Researcher: The target is a PknH-like extracellular domain-containing protein from Microbacterium.

Target sequence: MVTASVVFGAAGCSALPGSAPKAANASAAMFTDSQVQQAFASLETMLSDPFIYNGNIASDLTPVPDFTATGVPEQCIPVAGAFTLAVAADARKDIRITGVSTGRYDGQVSVSYRTAARTFTSVEDATISQQALVDAAGDATCTTAAAAAMKQRSLTFDCQEAFCDIKASSGEGSAAQYAVVRRFAYGNLLVNVTASVYGDGSSLDQINPDDLSQMVAKIQSALDDTTH

Starting minibinder: EKFNPYDYEDFFFSDEFFQALMEFMERRPEYRPIVERIEAASGSLEEQKKRFFFIFGIFWLPELLFTNPDFRKMVLEVVRRR

The predicted pose of the binder on its target:
Amino acid sequence: MVTASVVFGAAGCSALPGSAPKAANASAAMFTDSQVQQAFASLETMLSDPFIYNGNIASDLTPVPDFTATGVPEQCIPVAGAFTLAVAADARKDIRITGVSTGRYDGQVSVSYRTAARTFTSVEDATISQQALVDAAGDATCTTAAAAAMKQRSLTFDCQEAFCDIKASSGEGSAAQYAVVRRFAYGNLLVNVTASVYGDGSSLDQINPDDLSQMVAKIQSALDDTTH
Amino acid sequence: EKFNPYDYEDFFFSDEFFQALMEFMERRPEYRPIVERIEAASGSLEEQKKRFFFIFGIFWLPELLFTNPDFRKMVLEVVRRR
């Protein structure tokens, strides 16, 4: 059993899903906020019409709030707060979240991309935080509570050792929205790479997983380049 | 402090939010390129909102609300005044 989406595929003596995958971390690097911002800014050259929106680093004196939602137990917060890079039981209030922008293709309606990262004080903490998402994503109580709290028509998780893919939809018609988030640990970072589409006639099929993989490879390479 | 950014998702589609958001962004140089792209639509409010949602993506607004204290303050102020 290697994915959270296969609820009943593992051997065991309980009704719980099988073993969650063990989250990998493909980097041992310790990235600073400035290195993350530099790497995210370099992504401009990957997009035909880049928009770089630096999602603003929370100030050193203003910690990121604790994520909460009615009906979401603490162990389920990594699932319900997945899009906000929320973590369960994290005492580090000075951790910053950095986000960088989107592009589009050919000037028509296209897929929007966003990369965001949460910086930890250690590689181990980032890895533990990714594992907490993997574990919660394998718990149907958590994914049900999260979909309700996030107001999603559908919300699914497919977790593997290297990453989780999170697929979400909300709204209908001209307000229809679909997203895929590829979420992974990388050194001392948790990273979300999000592809989304909006509007009438949109669907998850417009989001190409190979393009998402290329974006992930680009951001990992850009991060590696900031380290001498 | 505890916070759920999804409590405000329904508000993001209102004209009141969009007008407040444009004012918020116009005051800040880091958002100037966004403002220019939205205003280049030059059409109706509806076309400007469509351009906004393409740039921001609705799934990203809860993240911004959670992580950006100035944005969060603006949204909470507008909601309180409704």
């Amino acid at each position: 059993m290697v994915t959270a989406s296969v609820v009943f595929g593992a051997a065991g003596c309980s009704a719980l899903p099988g073993s969650a995958p063990k989250a990998a971390n493909a980097s041992a690097a310790m990235f600073t906020d400035s290195q993350v911002q530099q790497a995210f800014a370099s992504l401009e050259t990957m997009l035909s019409d880049p928009f770089i929106y630096n999602g603003n680093i929370a100030s050193d004196l203003t910690p990121v709030p604790d994520f909460t939602a009615t009906g979401v137990p603490e162990q389920c917060i990594p699932v319900a707060g997945a899009f906000t890079l929320a973590v369960a039981a994290d005492a580090r209030k000075d951790i910053r979240i950095t986000g960088v922008s989107t592009g589009r293709y050919d000037g028509q309606v296209s897929v929007s991309y966003r990369t965001a990262a949460r910086t930890f004080t250690s590689v181990e903490d980032a890895t533990i935080s990714q594992q907490a998402l993997v574990d919660a994503a394998g718990d149907a109580t958590c994914t049900t509570a999260a979909a309700a709290a996030m107001k999603q028509r559908s919300l699914t998780f497919d977790c593997q050792e290297a990453f989780c893919d999170i697929k979400a939809s909300s709204g209908e018609g001209s307000a229809a929205q679909y997203a895929v988030v590829r979420r992974f640990a990388y050194g001392n970072l948790l990273v979300n790479v999000t592809a989304s589409v909006y509007g009438d006639g949109s669907s998850l099929d417009q989001i190409n997983p190979d393009d998402l993989s290329q974006m992930v490879a680009k951001i990992q390479s850009a991060l590696d380049d900031t380290t001498h | 402090e505890k916070f759920n950014p999804y409590d405000y998702e329904d508000f993001f589609f209102s004209d009141e939010f969009f007008q407040a958001l444009m004012e918020f962004m116009e005051r800040r140089p880091e958002y100037r390129p966004i403002v220019e792209r939205i205003e280049a639509a030059s059409g109706s409010l509806e076309e400007q909102k469509k351009r906004f949602f393409f740039i921001f993506g609705i799934f990203w607004l809860p993240e911004l609300l959670f992580t950006n204290p100035d944005f969060r303050k603006m949204v909470l102020e507008v909601v309180r005044r409704r």

Modeller: All structures and binding effects here are computed, and would need confirming by experiment.

Researcher: The first design puts glutamine in place of binder Glu9, which grazes target Met150, Lys151, Gln152 and Ser170, and leucine in place of Phe53, which rests on target Tyr198. What happens?

Modeller: Predicted affinity is essentially unchanged, so the starting design remains the reference. Both new residues keep the old contacts, suggesting that Tyr198 accepts a smaller hydrophobic partner.

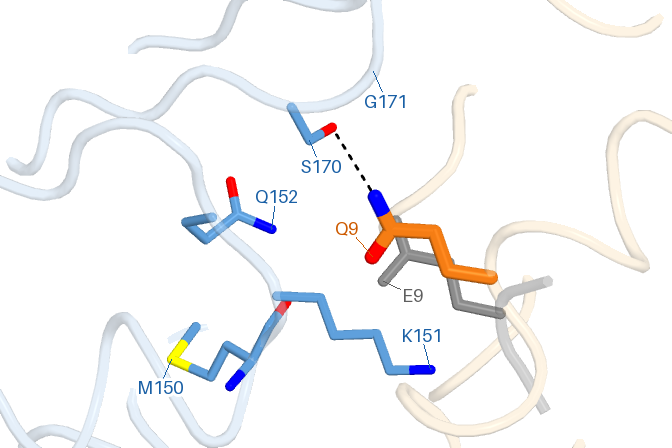
Glutamine in place of Glu9 near target Met150, Lys151, Gln152 and Ser170, with the old side chain gray, the new one orange and target residues blue. Dashes in these pictures mark polar contacts in a single prediction; the description keeps to bonds found in a majority of the models.

Researcher: What about methionine in place of Ile34, which lies against target Tyr53?

Modeller: The calculation has no real preference, and Ile34 stays. Methionine only brushes target Tyr53 and Asn54, so snug packing here may matter little.

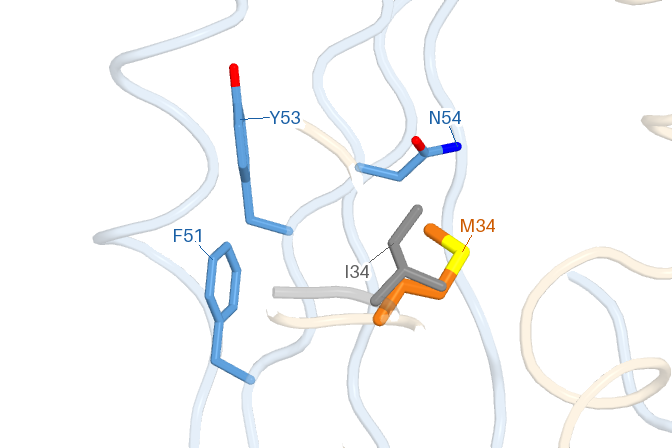
Methionine in place of Ile34, with target Phe51, Tyr53 and Asn54.

Researcher: And glutamine alone in place of Glu9, beside target Lys151?

Modeller: It is level by the score and is not kept. Gln9 still skims target Lys151, Gln152 and Ser170, so the negative charge seems dispensable.

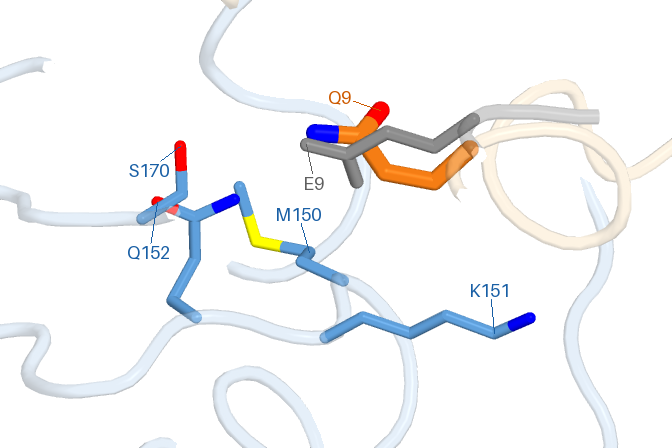
Glutamine in place of Glu9, with target Met150, Lys151, Gln152 and Ser170.

Researcher: Does lysine in place of that loosely contacting Glu9 make a difference?

Modeller: Predicted binding holds steady, and the reference stands. Lys9 leans on target Lys151 and hydrogen-bonds to Ser170, perhaps offset by the meeting of like charges.

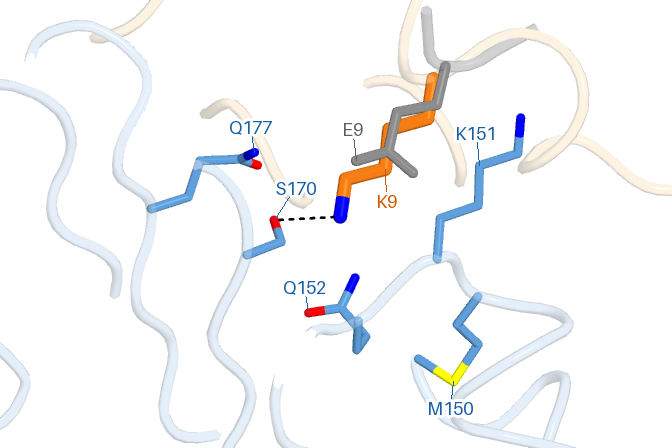
Lysine in place of Glu9, with target Lys151, Gln152 and Ser170.

Researcher: Next is lysine in place of both Phe54 and Phe66. Phe54 contacts target Arg104 and Ser110, with a backbone hydrogen bond to Ser112. Phe66 nestles among target Val64, Pro65, Asp66, Phe67 and Thr84.

Modeller: The pair is strongly disfavored by the calculation and is dropped. The binder can no longer be placed reliably. Burying a charge in the largely nonpolar site around Phe66 could be costly, but this design cannot separate the changes.

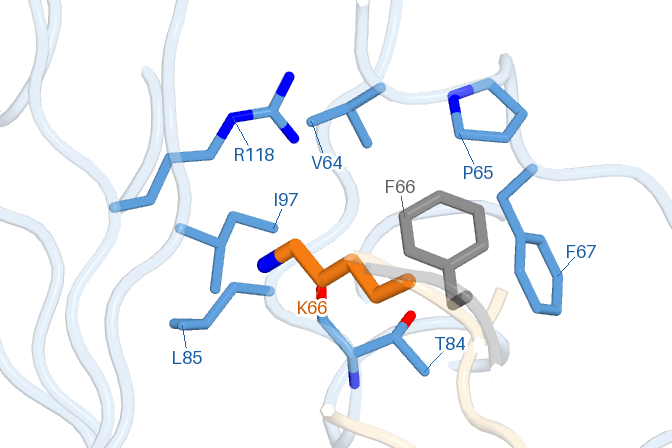
Lysine in place of Phe66, laid onto the reference pose, with target Val64, Pro65, Phe67 and Thr84.

Researcher: How about glutamine in place of Asp7, which just reaches target Lys151, with tryptophan in place of Glu63, which touches target Thr84 and forms a salt bridge with Arg114?

Modeller: The modelled interface deteriorates sharply, so neither is kept. No dependable binding arrangement emerges. Tryptophan is bulky and cannot form that salt bridge, a plausible cause, though Gln7 may contribute.

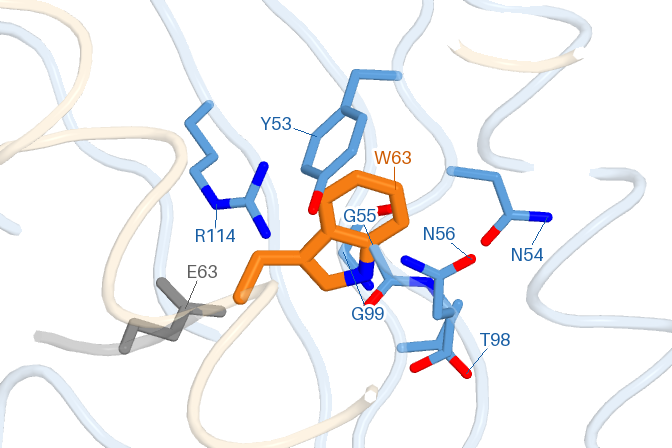
Tryptophan in place of Glu63, laid onto the reference pose, with target Tyr53, Asn56 and Arg114.

Researcher: Suppose the only change is lysine in place of Phe54, the ring against target Arg104 and Ser110.

Modeller: Predicted affinity increases, making this the reference. Lys54 only lightly contacts target Ser110, Ser112 and Tyr198, while binder Ile55 gains a backbone hydrogen bond to Ser112 and Glu9 settles against Lys151. This polar surface may suit a flexible, hydrophilic side chain. The result also points to Lys66 in the double-lysine design's collapse.

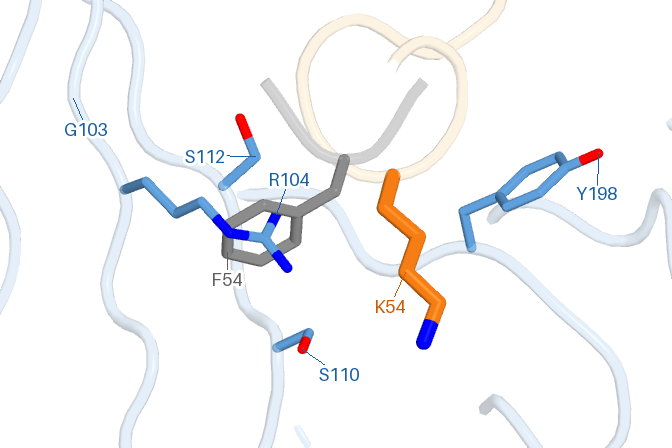
Lysine in place of Phe54, with target Arg104, Ser110, Ser112 and Tyr198.

Researcher: Now take lysine in place of Glu1, whose backbone hydrogen-bonds to that of target Asp66, and glutamine in place of Phe66, beside target Val64 and Phe67.

Modeller: This design is far inferior by the score and is discarded. Its placement on the target is uncertain. Lysine can make the same backbone bond, so suspicion falls on losing the hydrophobic side chain at binder position 66, though neither change is isolated.

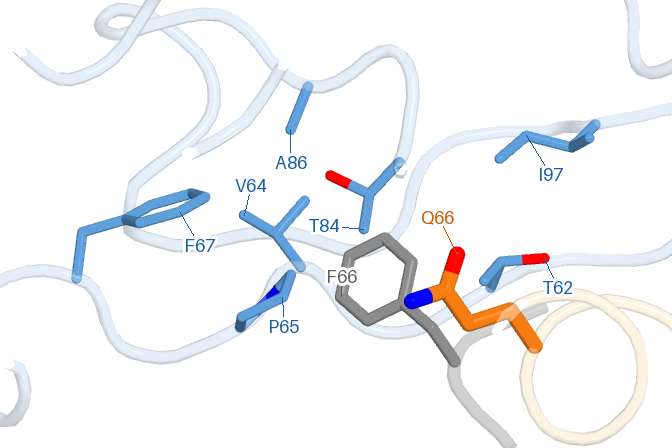
Glutamine in place of Phe66, with target Val64, Pro65, Phe67 and Thr84.

Researcher: What does leucine in place of Phe66 do in that same pocket?

Modeller: Predicted affinity hardly moves, and the reference is unchanged. Leucine retains target Val64, Pro65 and Thr84 but loses Asp66 and Phe67. Hydrophobic bulk apparently suffices without a ring.

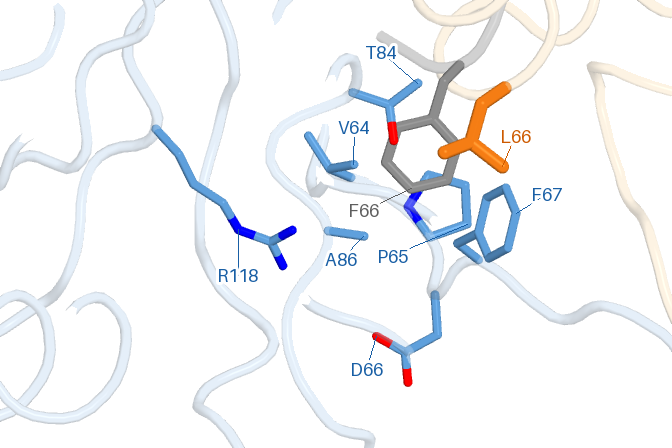
Leucine in place of Phe66, with target Val64, Pro65, Phe67 and Thr84.

Researcher: Consider tyrosine in place of Phe66 there, plus threonine in place of Phe56, which has no lasting target contact.

Modeller: The modelled interface improves, and both enter the reference. Tyr66 keeps most of the ring's packing, reaches target Ala86 and hydrogen-bonds to the backbone of Pro65. Thr56 grazes target Ser112. A hydroxyl added without sacrificing the ring may explain the gain, but either change could be responsible.

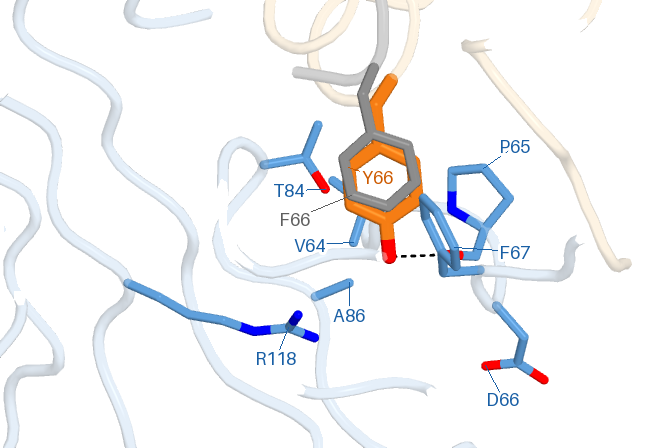
Tyrosine in place of Phe66, with target Val64, Pro65, Phe67, Thr84 and Ala86.

Researcher: What follows from phenylalanine in place of Ile58, which rests on target Gln177, and aspartate in place of Arg72, which rests on target Pro65?

Modeller: Together they are predicted to impair binding severely, and are rejected. The binder shifts. Phe58 meets target Arg114 and makes a backbone hydrogen bond with Gln177, while Asp72 loses contact. Despite new polar contacts elsewhere, the backbone bonds to target Asp66 from Glu1 and to Ser112 from Ile55 disappear. Added bulk or the reversed charge could drive the shift.

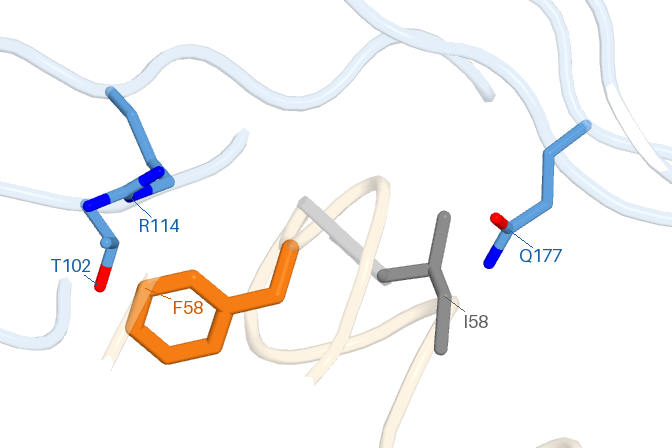
Phenylalanine in place of Ile58, with target Thr102, Arg114 and Gln177.

Researcher: And tyrosine in place of Glu30, which is in faint contact with target Asn54?

Modeller: Predicted affinity decreases, so Glu30 stays. The ring lies on target Gly55, and the contacts do not explain the decline.

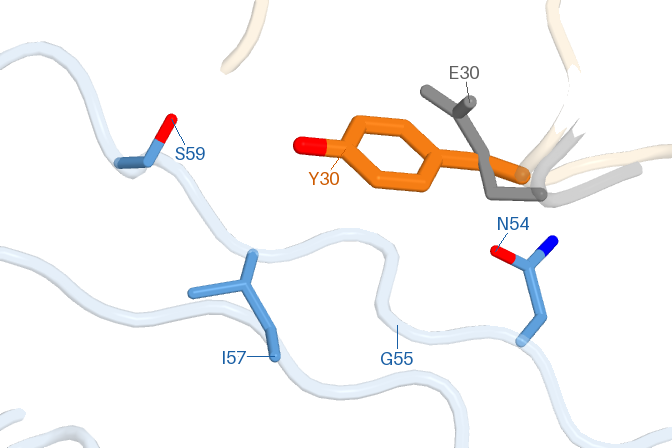
Tyrosine in place of Glu30, with target Asn54 and Gly55.

Researcher: Another design has threonine in place of Ile58, against target Gln177, and valine in place of Leu64, which makes no consistent contact.

Modeller: The calculation favors it, and it becomes the reference. Thr58 hydrogen-bonds to target Gln177 through both backbone and side chain and touches Tyr198. Val64 sits against target Tyr53, and binder Asn4 gains a hydrogen bond to Thr70. Threonine keeps a branched shape while offering the amide a polar partner, although the credit may be shared.

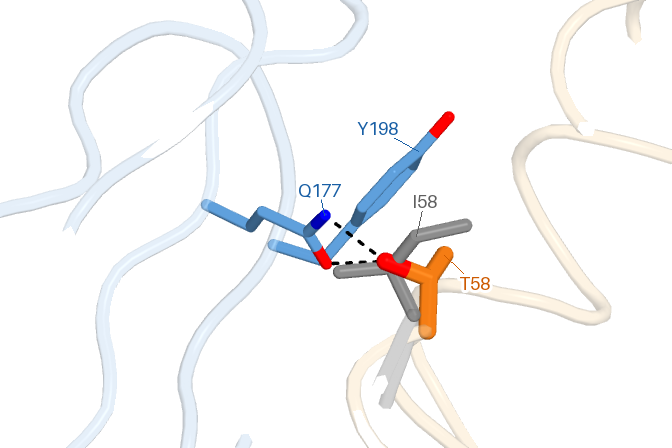
Threonine in place of Ile58, with target Gln177 and Tyr198.

Researcher: What about leucine in place of both Phe11, which has no steady target contact, and binder Val64, now against target Tyr53?

Modeller: This is inferior by the score, so the reference holds. Neither leucine engages the target, and the hydrogen bonds from Asn4 to target Thr70 and Thr56 to target Ser112 vanish. That suggests valine fits better, though Leu11 might disturb the binder's own packing.

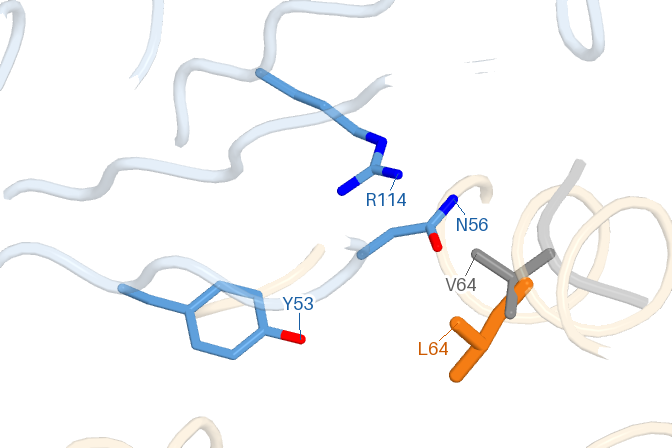
Leucine in place of binder Val64, with target Tyr53, Asn56 and Arg114.

Researcher: Then there is lysine in place of Pro33, which lacks a stable contact, with alanine in place of Arg37, currently salt-bridged to target Asp49.

Modeller: The modelled interface deteriorates, and neither is adopted. Lys33 pairs with target Glu44, but Ala37 makes no contact and binder Ile34 leaves target Phe51. The new salt bridge may not repay those losses, or removing proline may alter the helix.

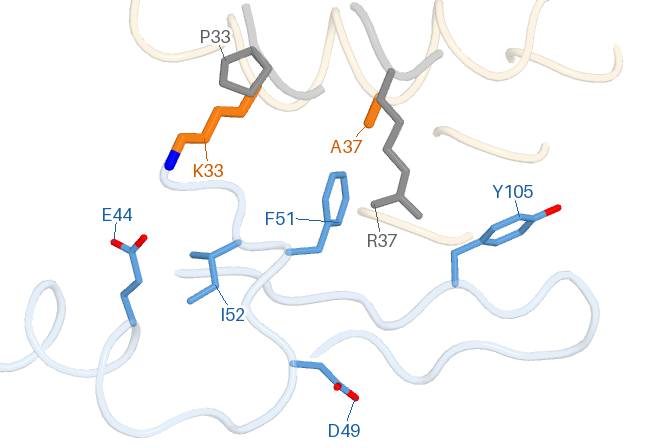
Lysine in place of Pro33 and alanine in place of Arg37, with target Glu44, Asp49 and Phe51.

Researcher: Which design is best overall?

Modeller: The one carrying Lys54, Thr56, Thr58, Val64 and Tyr66. It is far superior to the start by the score, with a confidently predicted interface.

Final sequence: EKFNPYDYEDFFFSDEFFQALMEFMERRPEYRPIVERIEAASGSLEEQKKRFFKITGTFWLPEVLYTNPDFRKMVLEVVRRR

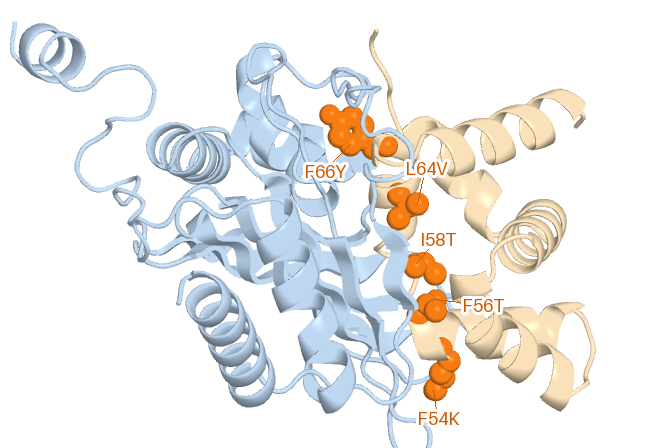
The final complex, with the target pale blue, the binder pale orange and side chains that differ from the start as orange spheres.

Researcher: What does this target want from a binder?

Modeller: The predictions favor a hydrophobic side chain at binder position 66, beside target Val64, Pro65 and Phe67, with tyrosine adding a hydrogen bond. They favor lysine over phenylalanine at 54 and, within paired changes, threonine at 56 and 58, facing target Ser112 and Gln177, and valine at 64, against target Tyr53.

The best model also retains backbone pairing from Glu1 and Phe3 to target Asp66 and Thr68, and Phe59 against target Phe83 and Tyr178, neither tested alone. Salt bridges join Glu63 to target Arg114 and Arg37 to target Asp49. Binder positions 9, 34 and 53 tolerate the alternatives tried.

The calculations argue against tyrosine at 30 and, on evidence from paired changes, against lysine or glutamine at 66, bulky rings at 58 or 63, aspartate at 72 and removing Arg37.